Engineer: The target is an archaeal uridylate kinase: MITVLSVGGSLINKENGIDTEFLKGIAKILKADDRQFGIVTGGGWTARQTANSVRAKGGSEFEADEEAIKETWKNAKLLVDALRAAKINVYPKVAKDFTEAGNAAKPGKYKIVVMGGTIPGITTDTDSVLLAEKLGAKRLINISNVDAIYDSNPKTNPNARKFDRMTYDELIALANSSDKRTAGTNFVFDMLACKLAARSKIELFFIGGQEANVLNEIKNAIEGTRIKGTVVGEANYNQTPEASS

The starting design is a 65-residue minibinder: MSSVEKERRKIIRKMIDGLNDLAAPLSEIPLLYRGDGDFEDDVEKAEEIKDVIDASIERLYEMLE

The predicted pose of the binder on its target:
Amino acid sequence: MITVLSVGGSLINKENGIDTEFLKGIAKILKADDRQFGIVTGGGWTARQTANSVRAKGGSEFEADEEAIKETWKNAKLLVDALRAAKINVYPKVAKDFTEAGNAAKPGKYKIVVMGGTIPGITTDTDSVLLAEKLGAKRLINISNVDAIYDSNPKTNPNARKFDRMTYDELIALANSSDKRTAGTNFVFDMLACKLAARSKIELFFIGGQEANVLNEIKNAIEGTRIKGTVVGEANYNQTPEASS
Amino acid sequence: MSSVEKERRKIIRKMIDGLNDLAAPLSEIPLLYRGDGDFEDDVEKAEEIKDVIDASIERLYEMLE
Repeated sequence: MITVLSVGGSLINKENGIDTEFLKGIAKILKADDRQFGIVTGGGWTARQTANSVRAKGGSEFEADEEAIKETWKNAKLLVDALRAAKINVYPKVAKDFTEAGNAAKPGKYKIVVMGGTIPGITTDTDSVLLAEKLGAKRLINISNVDAIYDSNPKTNPNARKFDRMTYDELIALANSSDKRTAGTNFVFDMLACKLAARSKIELFFIGGQEANVLNEIKNAIEGTRIKGTVVGEANYNQTPEASS
Repeated sequence: MSSVEKERRKIIRKMIDGLNDLAAPLSEIPLLYRGDGDFEDDVEKAEEIKDVIDASIERLYEMLE
């Protein structure tokens, strides 16, 4: 059984350097677990700086994405390095496409395969759902700077309510409305990623990448136990509250 | 599977494990320097050595197919 992780690049490569403690912590959790994993890393700070530099020079959004994708590959390589340093049986390259990843993840080969972004125009969140589909994973764990899904922006609304659980339809409705909000909604998944997760019934775990408890939250999500963030899945869960009080 | 084939596969997997054990310290080098430009040459050399090790591991996996 394979589980996929979508790891925000800002968790790996911060403005002040590489977060090696996070990388070692992830490696420790994955080494102790006997599952196979697929992992997609995002670009984070360095990808944003690179994309902005391309735009400042008159480059297209496609060209900005091309350069930002290379930053995701650097973050993916750092994660491969950390997994190799922990003596995990990881595919030693950043897989460049889903065929390569699928071949590396065949039974009896590598325990872990790591990717960055693939194609300009799609997010690494979309790449992670596509990887989950390719590998037949039923669970995707998203670790980003957003700790859960809320009904409004919690930074501007102190009464914003966290969703503990959502259906796919609720997630898609929220994603569809997010650009029309005046408060600048901090939504974690783009519409394409939401729809792909729904079509393949991939259970989504949304975890904040904040500090000391993130590694415990990742472990809980891998095991399918309670997390502080949001779980998205089929409507036949014990009727998820719209927002807990 | 014959006892010879079981022993052959065990030897090949032991070699794969040994090569991965040798590669592990080389994978620490880029993490230790946190992207310091002063050690870029060491990172490049570690990658070149790991490429040779990784190619050997792939050939060993081919022997298991």

Where do they meet?

Analyst: The binder's first helix lies against a target helix carrying Lys77, Asp81, Ala82, Arg84 and Ala85. Its second helix forms salt bridges to the charged members of that group and reaches the target's loop residues Asn89, Pro92 and Tyr110. All structures and changes in binding here are computed predictions, unconfirmed by measurement.

Engineer: The first trial is Arg13Lys/Asn20Asp, in the first helix. Arg13 grazes target Gly108, and Asn20 grazes target Arg84 and Asn89. Does this do anything to binding?

Analyst: Yes, it is predicted to weaken it. The variant has no reliable placement on the target, so contacts cannot show which mutation is responsible.

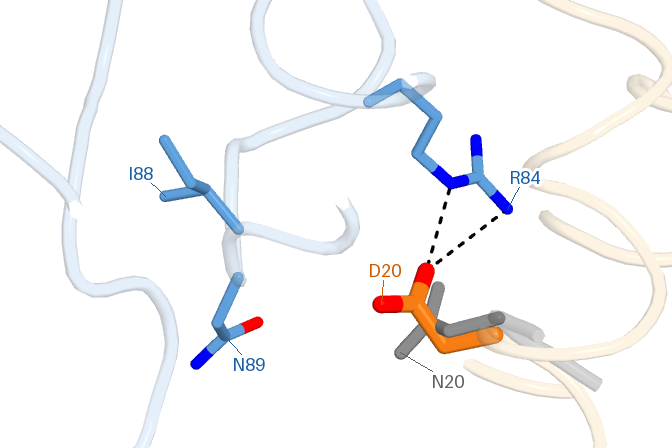
Binder Asn20Asp near target Arg84, Ile88 and Asn89, with the old side chain gray, the new one orange and target residues blue. Only one of the repeated predictions is pictured each time, with dashes for its possible hydrogen bonds; only those that persist from model to model count as bonds in the text.

Engineer: Ala24 rests against target Ala85 and Lys87, while Glu58, in the second helix, hydrogen-bonds to target Tyr110. How does Ala24Ile/Glu58Val compare with the start?

Analyst: It probably underperforms, and its binding geometry is uncertain. Isoleucine may crowd a close approach, and valine's side chain cannot hydrogen-bond, but the pair does not separate these effects.

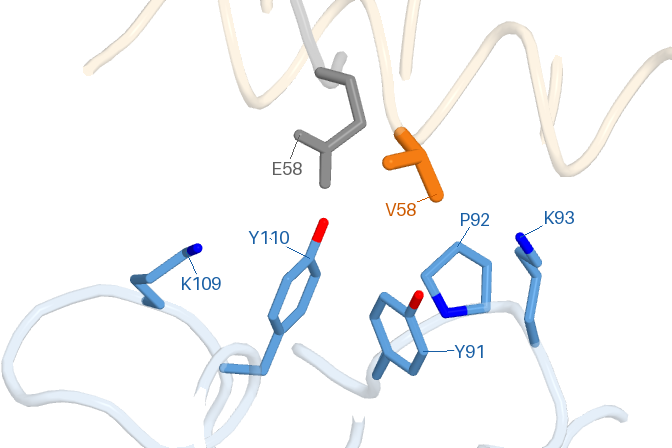
Binder Glu58Val with target Pro92, Lys109 and Tyr110.

Engineer: Asp54, in the second helix, forms a salt bridge with target Arg84 and touches target Pro92. Asn20 lightly contacts target Arg84 and Asn89. Is Asn20Asp/Asp54Trp a gain, a loss or neutral?

Analyst: A predicted loss, with no dependable structure. Trading a salt bridge for a bulky ring is a plausible cause, though Asn20Asp may contribute.

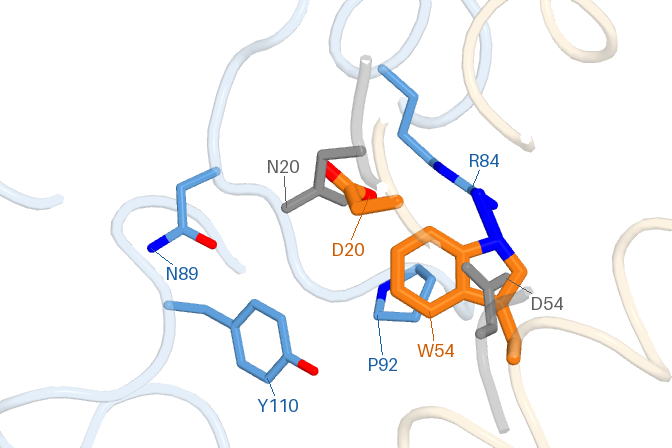
Binder Asn20Asp/Asp54Trp with target Arg84, Asn89, Pro92 and Tyr110.

Engineer: Ser27, in the first helix, nestles among target Asp81, Arg84 and Ala85. Will the target be bound less tightly after Ser27Glu?

Analyst: Yes, much less tightly, the prediction says. The new contacts are unresolved, but glutamate may be too long for this spot and may be repelled by target Asp81.

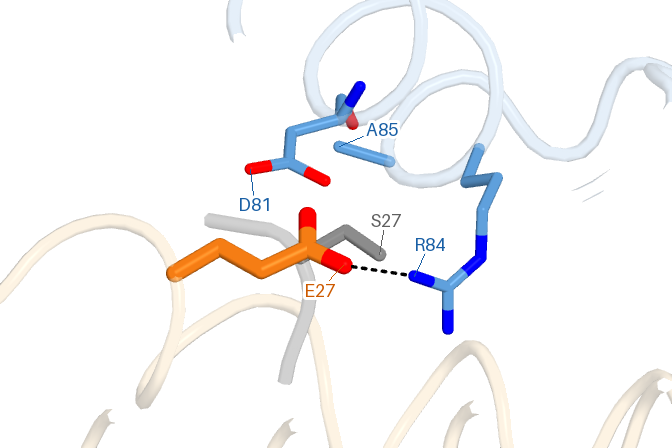
Binder Ser27Glu with target Asp81, Arg84 and Ala85.

Engineer: Glu58Ile changes only the residue that hydrogen-bonds to target Tyr110. Does it affect binding at all?

Analyst: Yes, predicted binding weakens, and no clear arrangement emerges. Both variants with a branched hydrocarbon here fare worse, which suggests that this part of the target prefers a polar or acidic partner.

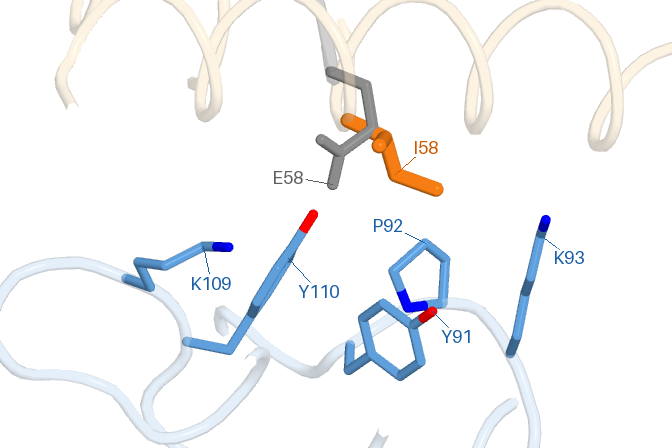
Binder Glu58Ile with target Pro92, Lys109 and Tyr110.

Engineer: In the first helix, Asp21 brushes target Lys87 and Glu28 brushes target Ala85. How does Asp21Tyr/Glu28Leu compare with the start?

Analyst: It probably does worse, so the start remains the working design. The model cannot place it with confidence. Losing negative charge near target Lys87 might matter, but such faint contacts explain little.

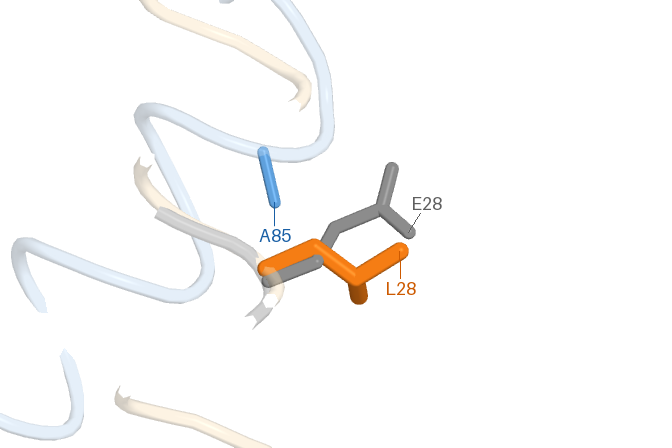
Binder Glu28Leu with target Ala85.

Engineer: Lys45Met/Lys50Leu changes the second helix. Lys45 has no consistent target contact, while Lys50 forms a salt bridge with target Asp81 and sits near the like charge of target Lys77. Gain, loss or neutral?

Analyst: A predicted gain, and both mutations enter the working design. Leu50 lies against target Arg84, while Met45 still has no regular partner. Binder Arg34 now meets target Lys77, despite their like charges, and binder Ser27 loses contact with target Asp81. Replacing a lysine in mixed electrostatic surroundings with nonpolar packing may help, although neither mutation is tested alone.

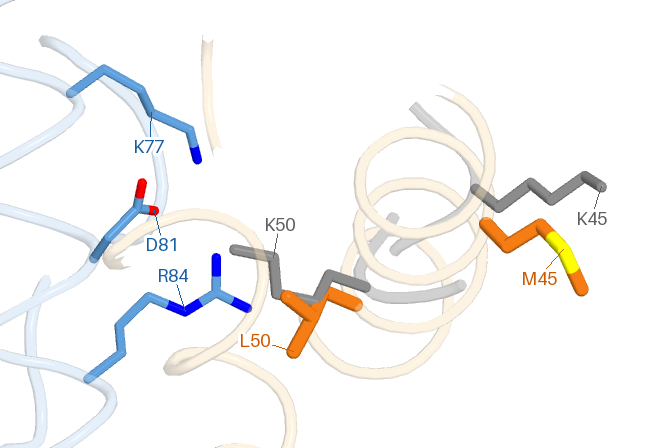
Binder Lys45Met/Lys50Leu with target Lys77, Asp81 and Arg84.

Engineer: In this working design, Asn20 hydrogen-bonds to target Asn89, and Leu32, late in the first helix, just reaches target Lys24. Will binding be looser after Asn20Val/Leu32Tyr?

Analyst: No, it is predicted to be much tighter, and both are carried forward. Val20 sits against target Lys87 and Asn89. Tyr32 hydrogen-bonds to target Lys24 and leans on target Thr20, which binder Leu31 now touches too. Valine probably fits the loop surface, while tyrosine's reach and hydroxyl extend the interface onto another helix. The credit belongs to the pair.

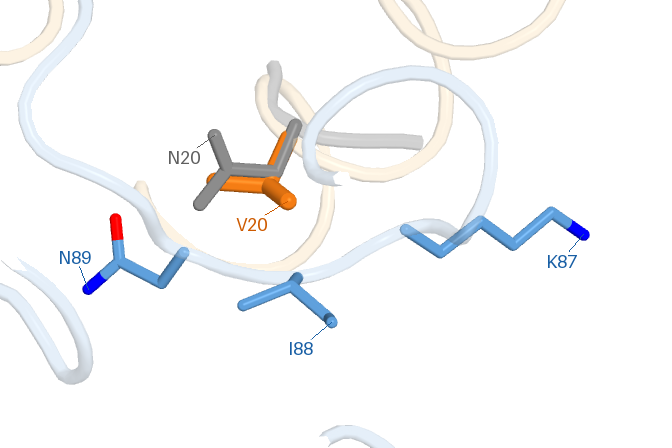
Binder Asn20Val with target Lys87, Ile88 and Asn89.

Engineer: In the first helix, Ala23 skims target Arg84, and Ala24 lies against target Ala85 and Lys87. Does Ala23Tyr/Ala24Trp change binding?

Analyst: Yes, it weakens it greatly in the prediction, leaving no trustworthy bound structure. There is probably too little room for the aromatic rings where the helices approach closely, though either one could be the problem.

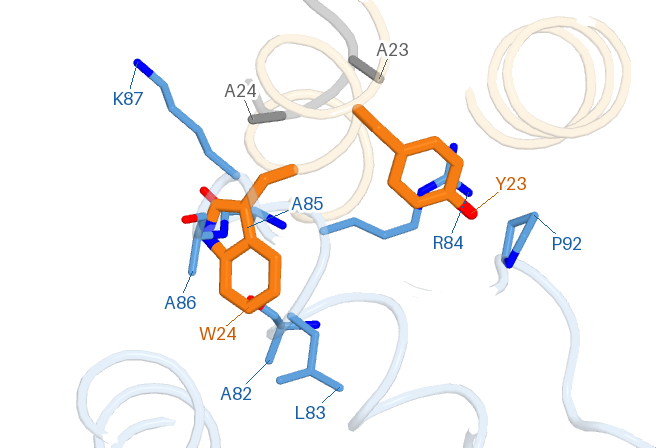
Binder Ala23Tyr/Ala24Trp laid onto the earlier design's pose, with target Arg84, Ala85 and Lys87.

Engineer: Pro30, in the first helix, contacts target Asp81. How does Pro30Leu compare with the working design?

Analyst: It probably outperforms it by a wide margin, and it is kept. Leu30 still touches target Asp81, and binder Ser27 regains its contact there. Binder Glu47 loses both its salt bridge to target Lys77 and its unfavorable closeness to target Asp81, while binder Leu50 eases away from target Arg84. Leucine may fill the space better, and it restores a backbone NH that proline lacks, perhaps letting the helix settle.

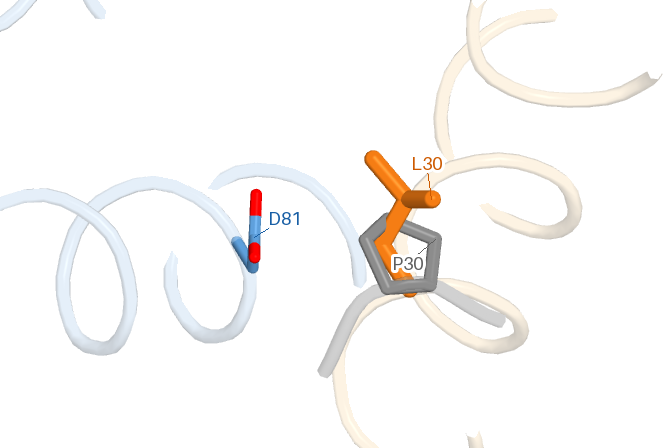
Binder Pro30Leu with target Asp81.

Engineer: Leu50 now only grazes target Arg84. Would you label Leu50Val a gain, a loss or neutral?

Analyst: A large predicted loss. Binder Val50 and Ala23 press against target Arg84, and binder Ser27 hydrogen-bonds to it. However, binder Ser27 and Leu30 leave target Asp81, and binder Glu58 loses a salt bridge with target Lys109. Valine is shorter and less suited to helices, so it may shift the binder toward that arginine at the expense of more useful contacts.

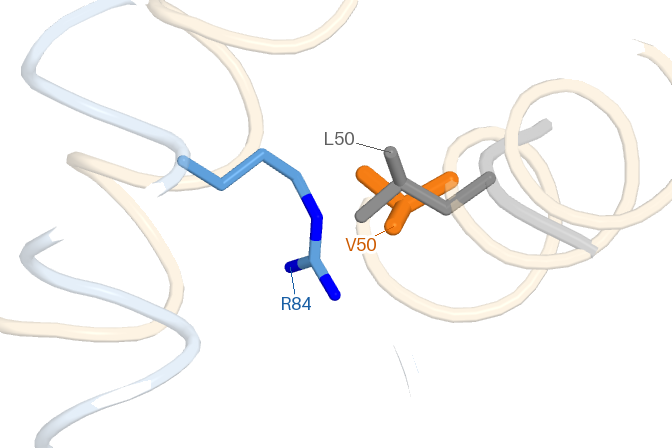
Binder Leu50Val with target Arg84.

Engineer: In the first helix, Ile16 has a glancing contact with target Asn89, and Leu30 rests on target Asp81. Will the target be held less tightly after Ile16Phe/Leu30Ile?

Analyst: Yes, less tightly, as modelled. Phe16 finds no lasting partner, and Ile30 still meets target Asp81. Binder Glu58 gains packing against target Tyr110, but binder Leu31 leaves target Thr20 and binder Arg34 stops packing against target Lys77. Branching near the backbone at position 30 may disturb those neighbors, though Phe16 cannot be ruled out.

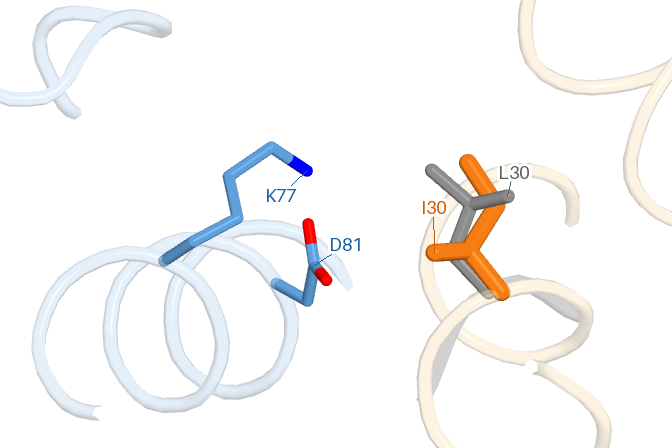
Binder Leu30Ile with target Lys77 and Asp81.

Engineer: Ala23 lightly touches target Arg84, and Ser27 sits among target Asp81, Arg84 and Ala85. Does Ala23Gln/Ser27Thr do anything to binding?

Analyst: Yes, computed binding is far weaker. Gln23 lies along target Arg84 and hydrogen-bonds to it, and Thr27 keeps serine's partners. Yet binder Leu30 loses target Asp81, and binder Leu31 loses target Thr20 and Ala82. Either larger side chain may lever the end of the helix away, costing more than the new hydrogen bond returns.

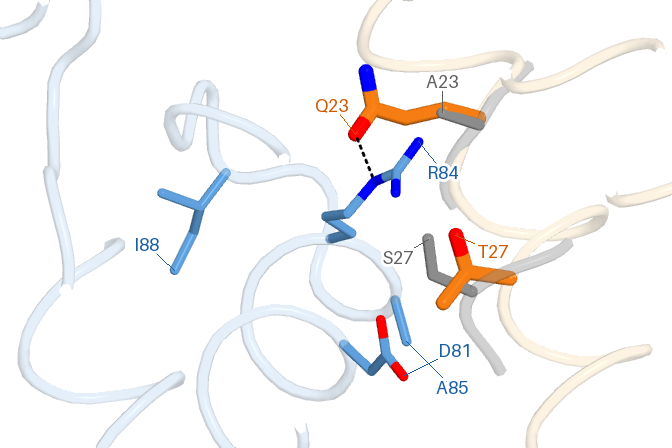
Binder Ala23Gln/Ser27Thr with target Asp81, Arg84 and Ala85.

Engineer: Ser27Asn alone changes that same serine beside target Asp81, Arg84 and Ala85. How does it compare with the working design?

Analyst: It probably matches it, and serine stays. Asn27 keeps the same partners. A modestly larger, neutral polar group seems acceptable, which suggests that glutamate's trouble is its charge or extra length.

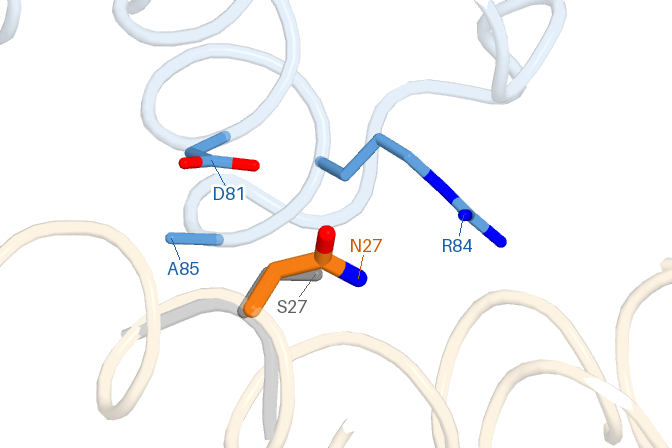
Binder Ser27Asn with target Asp81, Arg84 and Ala85.

Engineer: Asp54 still pairs with target Arg84 and touches target Pro92. Is Asp54Val a gain, a loss or neutral?

Analyst: A large predicted loss, with no convincing placement on the target. As a lone mutation, it points to the importance of the salt bridge, in agreement with the earlier variant carrying tryptophan here.

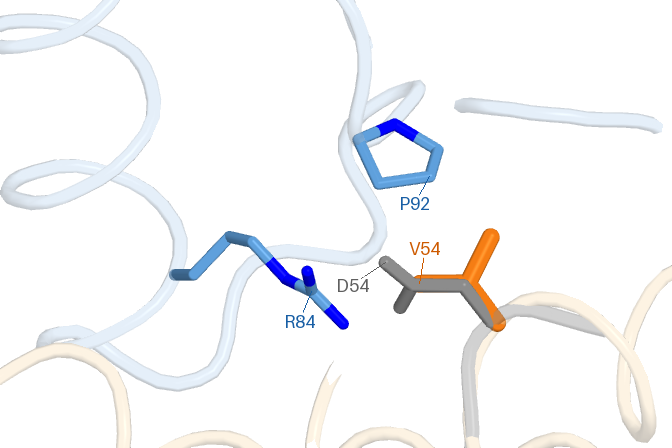
Binder Asp54Val laid onto the earlier design's pose, with target Arg84 and Pro92.

Engineer: Which design comes out best overall?

Analyst: The one carrying Asn20Val/Pro30Leu/Leu32Tyr/Lys45Met/Lys50Leu. It is predicted to bind far better than the start, with a confidently modelled interface. Its sequence is: MSSVEKERRKIIRKMIDGLVDLAAPLSEILLYYRGDGDFEDDVEMAEEILDVIDASIERLYEMLE

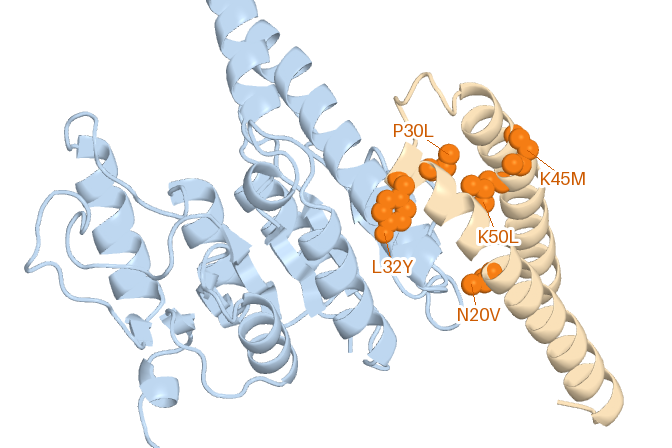
The whole final complex, with the target pale blue, the binder pale orange and side chains that differ from the start as orange spheres.

Engineer: What does this target want from a binder?

Analyst: Along the binder's first helix, the predictions favor a compact center flanked by nonpolar packing. That means alanine at 23 and 24, and serine or asparagine at 27, facing target Asp81, Arg84 and Ala85. On one side, binder Val20 meets target Lys87 and Asn89. On the other, binder Leu30 and Leu31 cover target Asp81, and binder Tyr32 reaches target Thr20 and Lys24. Leu30 has support on its own, while Val20 and Tyr32 have it only together.

On the second helix, they favor leucine over valine at 50, Asp54 against target Arg84, and Glu58 against target Lys109 and Tyr110. Binder Ile57 and Tyr61 also meet target Tyr110, and the binder's loop residue Arg34 pairs with target Asp81, though no trial varies them.

The predictions argue against hydrophobic replacements for the acids at binder positions 54 and 58, glutamate at 27 and proline at 30. From paired mutations only, they also discourage bulk at 23 and 24 and aspartate at 20. Extra contact with target Arg84 appears to be a poor trade when it comes with the binder's Leu30 or Leu31 lifting off the target.